Engineer: The target is nitrogen regulation protein C from Marinilabiliaceae.

Target sequence: MELPDKKIQVGIVARQFLYRLGIKTILSVIGIEPEIKEFSGTRQLKSFLMGNSCLDYALLSEDVFDKDAAIGIHELKSCCPTIKLMVIGKAIIPNCPCNKFILHADNQKEVLDKLQEFFFESDDDDKPEEQSAILSEREIDVLKNVALGFSNKQIADNLFISVNTVITHRKNITEKLGIKTIAGLTVYAIMNEIIYPDDVKF

Starting minibinder: DEEERQRRELRRLRRIVRAFVRILRRARENGEEFDERERRRILRFLRQLRRKIRRVGGDPRSPRVRYLNRRLMRMMNFLRQ

Backbone model:
């Protein structure tokens, strides 16, 4: 009963076979395990993207660009606006709309840090907390019971309130948190230390 | 010492990651669907866990950190649709 085994789709764009192999190897050893499509140049990548194919990420050697790499990156983003792009080269390219650079001069630690940032730590959804939801003491009690796996009737019994009151509290929790599923509420409760991970019954 | 503190923190984070995997698996088995706002919220939590693991886990190539990265990537991919 594993989560779906859909792998992230990663393009590797470099002229030399050994460069592409090196990139594939380092992604594997840090636990990415992508489905890889290889391209020898940006023309081939662009053609692939225009054919209704989907890539989540691409890593490109700077030497695959015929002219200005910033222009080339802009063209790729126009073809696939959601793609995340990393360029590997000698220097940061000014005004390049790519998401990340790795420099030839970067040491091993810097390369590994940049790859982890690129694949795991994108900030596109990490905008400032727009609101701090404050749950009442009663709402926290209800949330805790939901995360522990109790039914509405059981929660009502545990807290000495009516089932209708439990339903009302759950509705308020959903509205305040923007989280409606039991799974989401359980994840929230663990991250906010309302329950311990070992408290969850499976 | 510092190395032992690191190990304790990594074990704590590992328990959280394992719980998240089981929670999301159960949600899938039960047919729970996440709307866009909820998906973004859970993804934000996963990224917070990833950053904590990088801070305390040392070399990402180590078997323990690589295992956690694999689990996190699978959960993130599942949620991104």
């Amino acid at each position: 009963m594993e989560l779906p085994d859909k792998k992230i789709q990663v393009g590797i764009v470099a002229r030399q076979f050994l460069y592409r192999l090196g990139i594939k190897t380092i992604l594997s050893v840090i636990g990415i395990e992508p489905e890889i499509k290889e391209f020898s140049g940006t023309r081939q990548l662009k053609s692939f993207l225009m054919g209704n194919s989907c890539l989540d990420y691409a890593l490109l050697s700077e030497d695959v660009f015929d002219k200005d790499a910033a222009i080339g990156i802009h063209e790729l983003k126009s073809c696939c606006p959601t793609i995340k792009l990393m360029v590997i080269g000698k220097a940061i390219i000014p005004n390049c709309p790519c998401n990340k650079f790795i420099l030839h001069a970067d040491n091993q630690k810097e390369v590994l840090d940049k790859l982890q940032e690129f694949f795991f730590e994108s900030d596109d959804d990490d905008k400032p907390e727009e609101q701090s939801a404050i749950l009442s003491e009663r709402e926290i009690d209800v949330l805790k019971n939901v995360a522990l796996g109790f039914s509405n009737k059981q929660i009502a019994d545990n807290l000495f309130i009516s089932v209708n009151t439990v339903i009302t509290h759950r509705k308020n929790i959903t509205e305040k948190l923007g989280i409606k599923t039991i799974a989401g509420l359980t994840v929230y409760a663990i991250m906010n230390e309302i329950i311990y991970p070992d408290d969850v019954k499976f | 010492d510092e190395e032992e503190r690191q190990r304790r923190e990594l074990r704590r984070l590992r328990r959280i990651v394992r719980a998240f995997v089981r929670i999301l698996r159960r949600a899938r088995e039960n047919g729970e669907e996440f709307d866009e706002r909820e998906r973004r919220r859970i993804l934000r939590f996963l990224r917070q866990l990833r950053r904590k693991i990088r801070r305390v886990g040392g070399d990402p190539r180590s078997p323990r950190v690589r295992y956690l990265n694999r689990r996190l990537m699978r959960m993130m991919n599942f949620l991104r649709q």

Analyst: All structures and binding effects here are predictions, and experiments might show otherwise.

Engineer: How does the binder mutant F34N/R41Y fare?

Analyst: It ranks far worse. Asn34 hydrogen-bonds to target Thr181 but gives up the phenyl ring's packing against Thr181 and Ala183. Tyr41 still meets target Ile179 but loses arginine's hydrogen bond to the Leu177 backbone. Either loss could matter.

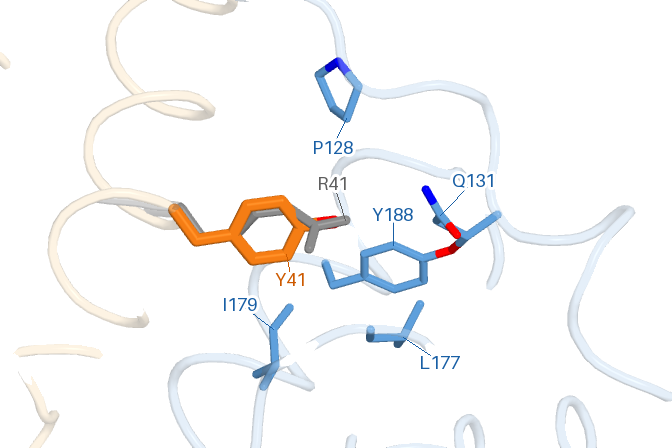
R41Y near target Leu177 and Ile179, with the old side chain gray, the new one orange and target residues blue. The close-ups each come from a single predicted structure, whose polar contacts are dashed; the discussion ignores those that don't recur across predictions.

Engineer: What about L24E/E32D?

Analyst: Predicted binding is reduced. Binder loop residue Glu32 hydrogen-bonds to the backbone of target Ile182 and Ala183, and aspartate, one carbon shorter, apparently cannot reach. In helix 1, Glu24 also loses leucine's contact with target Leu3.

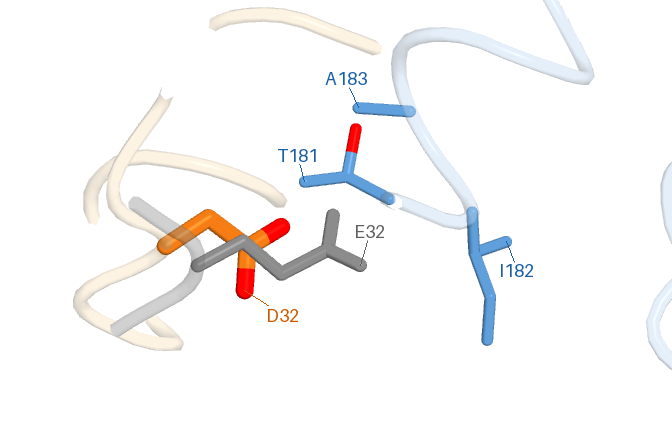
E32D beside target Thr181, Ile182 and Ala183.

Engineer: And N69H/R74W, in helix 3?

Analyst: Predicted binding is essentially unchanged. His69 stays against target Phe120 but drops a hydrogen bond to the Ile30 backbone. Trp74 trades a salt bridge with target Asp5 for packing against Leu3 and Pro4, which may compensate.

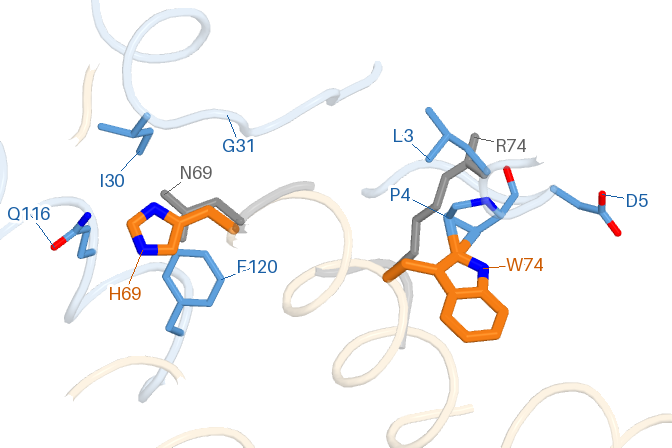
N69H/R74W with target Leu3, Pro4, Asp5, Ile30 and Phe120.

Engineer: What does L24F/Q48R/R50Q do?

Analyst: This mutant ranks better and becomes the working design. Phe24 keeps a hydrophobic contact with target Leu3, while Arg48 rests against target Met191, which glutamine only grazed. Gln50 retains the hydrogen bond to target Gln116 and the contact with Phe120. The added packing may help, but no edit is tested alone.

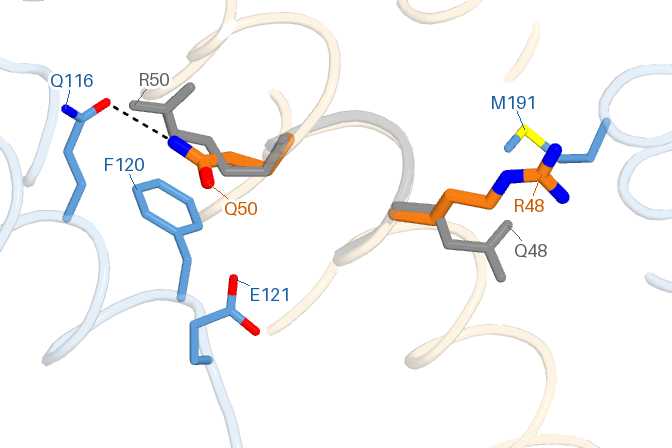
R50Q and Q48R with target Gln116, Phe120 and Met191.

Engineer: From there, F24M/E32F/R70H?

Analyst: It ranks far worse, and its placement is too uncertain to describe new contacts. Phenylalanine cannot form binder Glu32's hydrogen bonds to the target backbone, and histidine is a poor substitute in binder Arg70's salt bridge with target Glu33, but these are only possible explanations.

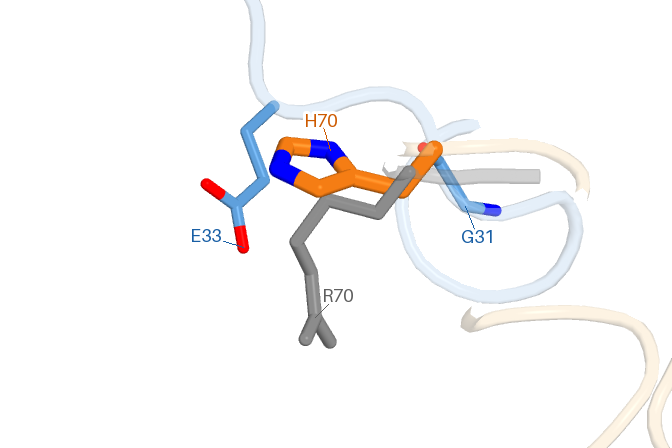
R70H with target Gly31 and Glu33.

Engineer: How about R12Y/F24Y/R25E, in helix 1?

Analyst: It underperforms the working design in silico. Tyr12 exchanges a salt bridge with target Glu193 for contact with Pro197. The more polar Tyr24 only skims target Leu3, while Glu25 settles against target Met1. The losses plausibly outweigh the gains.

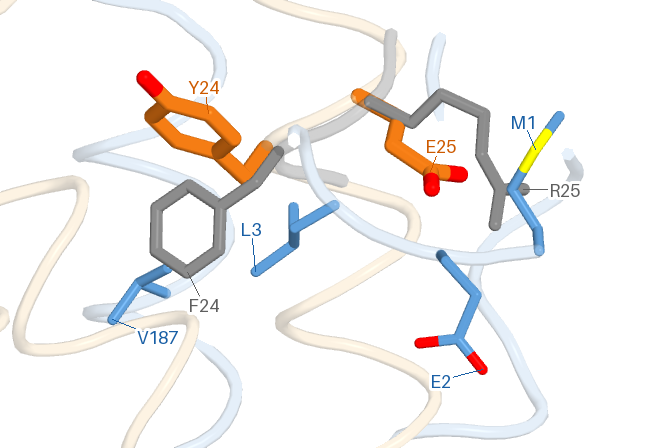
R25E and F24Y near target Met1, Glu2 and Leu3.

Engineer: And E33M/R51K/R74E?

Analyst: It ranks about the same. Binder position 33 stays peripheral. Lys51 loses salt bridges to target Glu121 and Asp125, and Glu74 loses the one to target Glu33. These may be dispensable, or offset by a new bridge from binder Arg48 to target Glu129.

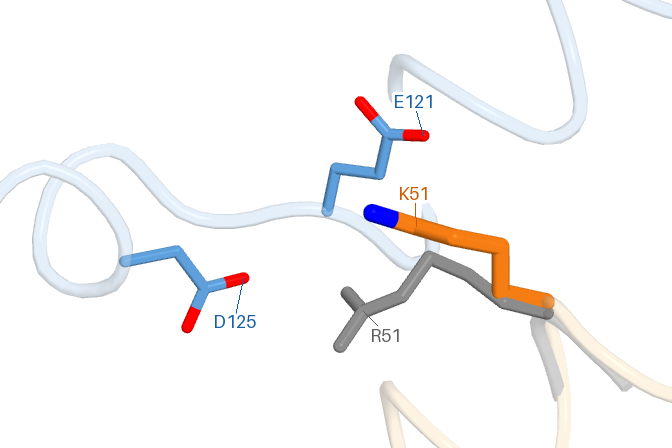
R51K beside target Glu121 and Asp125.

Engineer: What happens with R25S/E32M/R80E?

Analyst: Predicted binding is sharply reduced. Binder positions 25 and 80 hardly engage the target before or after, so suspicion falls on Met32. It lies against target Thr181 and Ala183 but has no carboxylate to accept their neighbourhood's backbone hydrogen bonds.

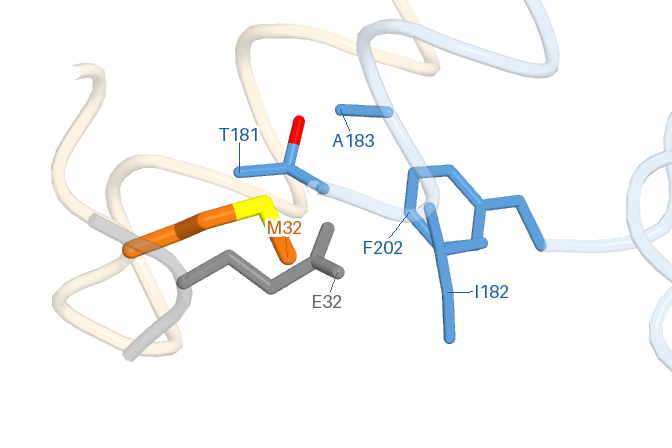
E32M with target Thr181, Ile182 and Ala183.

Engineer: What of Q50H/N77R/R80S?

Analyst: It performs about equally in silico. His50 hydrogen-bonds to target Glu121 instead of Gln116. Arg77 gains a salt bridge with target Asp56, but loses a backbone hydrogen bond to Lys6 and sits near that residue's positive charge. Ser80 gives up only faint contacts. The trades seem to cancel.

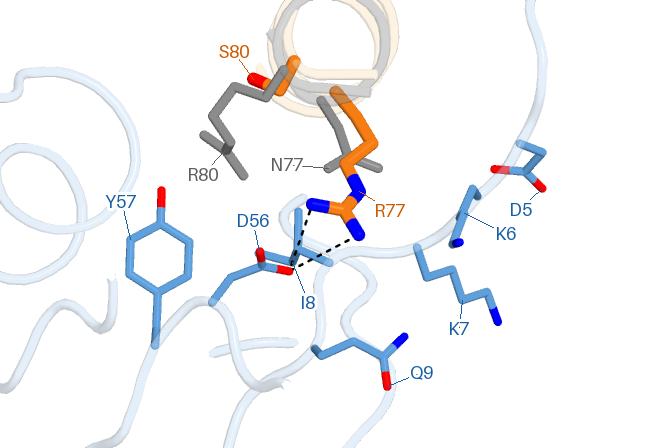
N77R and R80S near target Lys6, Ile8, Asp56 and Tyr57.

Engineer: And F20W/R80F?

Analyst: This mutant ranks worse. In helix 1, binder Phe20 covers the target's hydrophobic Val187, Ile190 and Met191. Tryptophan loses Ile190, and binder Phe45 loses target Val187, suggesting that the larger ring fits poorly. Phe80 finds no lasting partner.

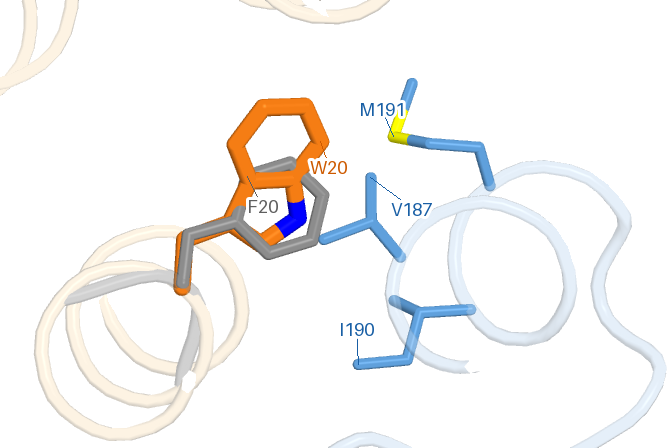
F20W against target Val187, Ile190 and Met191.

Engineer: How does F20E/R44A/R47E compare?

Analyst: It is predicted to destabilize the complex, and the binder shifts. Glu20 brings charge to that hydrophobic patch and keeps only target Val187. In helix 2, Ala44 and Glu47 disengage, losing the arginines' salt bridges to target Asp125. Both regions may contribute.

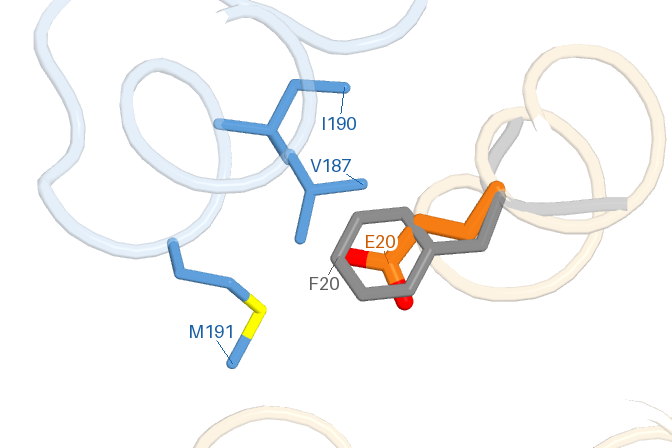
F20E with target Val187, Ile190 and Met191, the old binder overlaid on the new pose.

Engineer: What about R41F/Q50M/D59E?

Analyst: Predicted binding is reduced. Phe41 adds contact with target Tyr188, but Met50, though still against target Phe120, lacks the amide that bonded to Gln116. Glu59 loses a marginal contact, and binder Arg51 separates from target Glu121. The extra packing apparently cannot cover the polar losses.

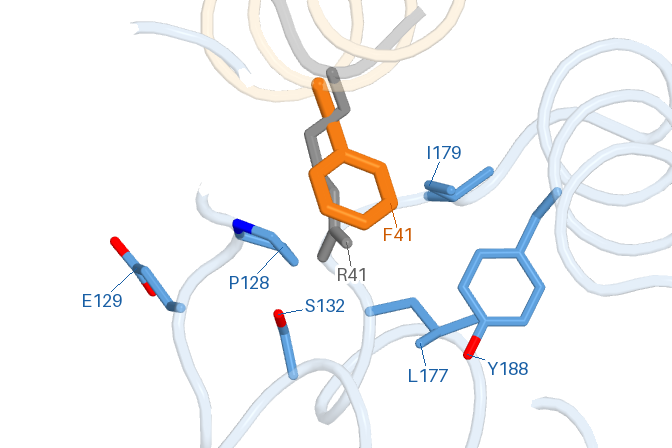
R41F near target Ile179 and Tyr188.

Engineer: And D35Q/R47N/M76Q?

Analyst: It underperforms by a wide margin in silico. Gln35 and Asn47, both neutral, forfeit salt bridges to target Lys180 and Asp125, respectively. Gln76 replaces hydrophobic packing against target Phe120 with a hydrogen bond to its backbone. Binder Gln50 and Asn69 also lose hydrogen bonds, so the damage may be distributed.

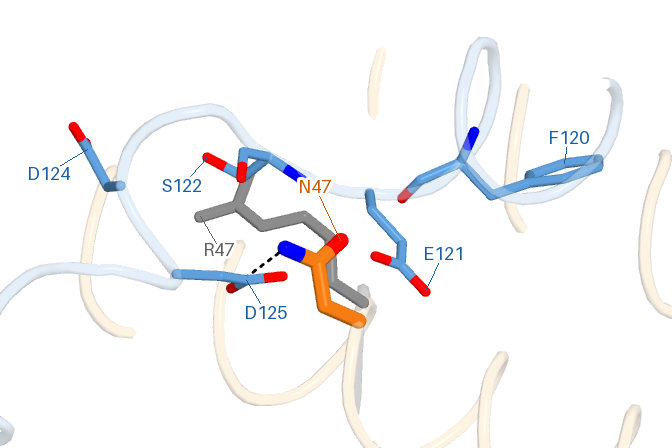
R47N with target Phe120, Glu121 and Asp125.

Engineer: What does R37K/P60Q/R74Q do?

Analyst: It ranks worse. Lys37 loses the salt bridge to target Glu130. In the binder's second loop, Pro60 nestles against target Ile30, Leu112 and Gln116, whereas flexible, polar glutamine only brushes the surface. Gln74's new hydrogen bonds to the target backbone at Pro4 and Lys6 seem insufficient compensation.

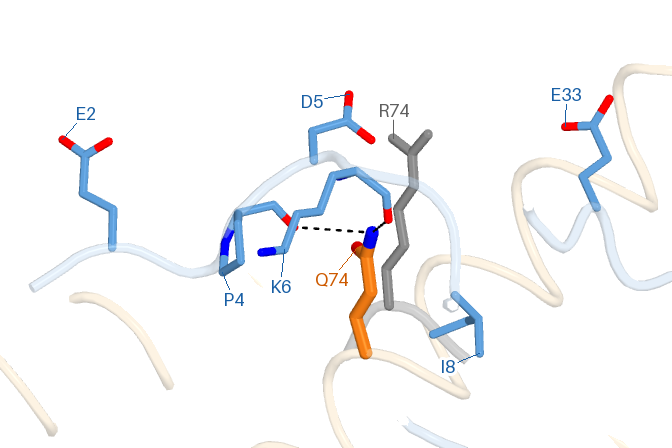
R74Q near target Pro4, Asp5, Lys6 and Glu33.

Engineer: How about R25E/R28F?

Analyst: Predicted binding is improved, and this becomes the working design. Both helix 1 arginines scarcely reached the target's N-terminus. Now Glu25 lies along target Met1, Glu2 and Leu3, and Phe28 covers Leu3 and Pro4, a nonpolar surface that should suit an aromatic ring. R25E also appeared in a mutant that ranked worse, so its own contribution is unclear.

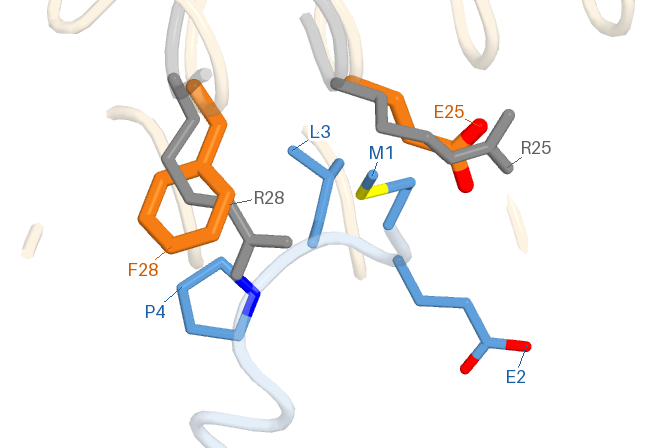
R28F and R25E with target Met1, Glu2, Leu3 and Pro4.

Engineer: Which design is best overall?

Analyst: The one carrying L24F/R25E/R28F/Q48R/R50Q, which ranks far better than the start and has a confidently predicted interface.

Final sequence: DEEERQRRELRRLRRIVRAFVRIFERAFENGEEFDERERRRILRFLRRLQRKIRRVGGDPRSPRVRYLNRRLMRMMNFLRQ

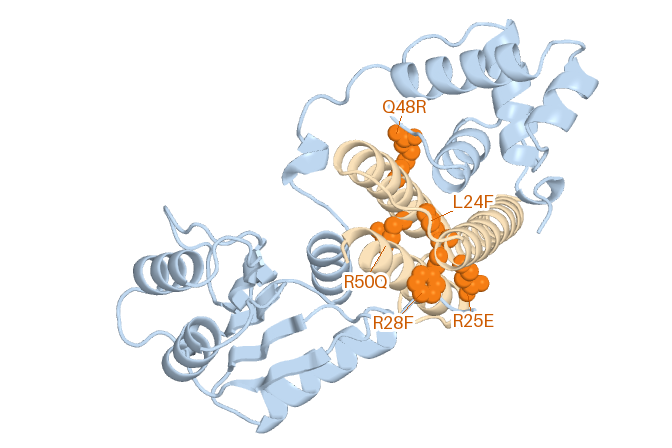
The final complex, with the target pale blue, the binder pale orange and side chains that differ from the start as orange spheres.

Engineer: What does this target want from a binder?

Analyst: The predictions favor hydrophobic packing supported by well-placed polar groups, though the edits came in combinations, so individual roles are inferred. Binder Phe20 and Phe45 cover the patch around target Val187 and Met191, while binder Phe24 and Phe28 meet target Leu3. Binder Phe34, Pro60 and Met76 supply nonpolar contacts to target Ala183, Leu112 and Phe120, respectively.

Among polar residues, they favor binder Glu32 for reaching the target backbone at Ile182 and Ala183, a hydrogen-bonding side chain at binder position 50, and arginines at 37, 44 and 47 facing the target's acidic stretch from Asp124 to Glu130. Binder positions 51, 69, 74 and 77 appear more tolerant.

They argue against shortening Glu32 or making it nonpolar, putting extra bulk or charge at position 20, making the hydrophobic contacts polar, and stripping positive charge from binder positions 44 and 47.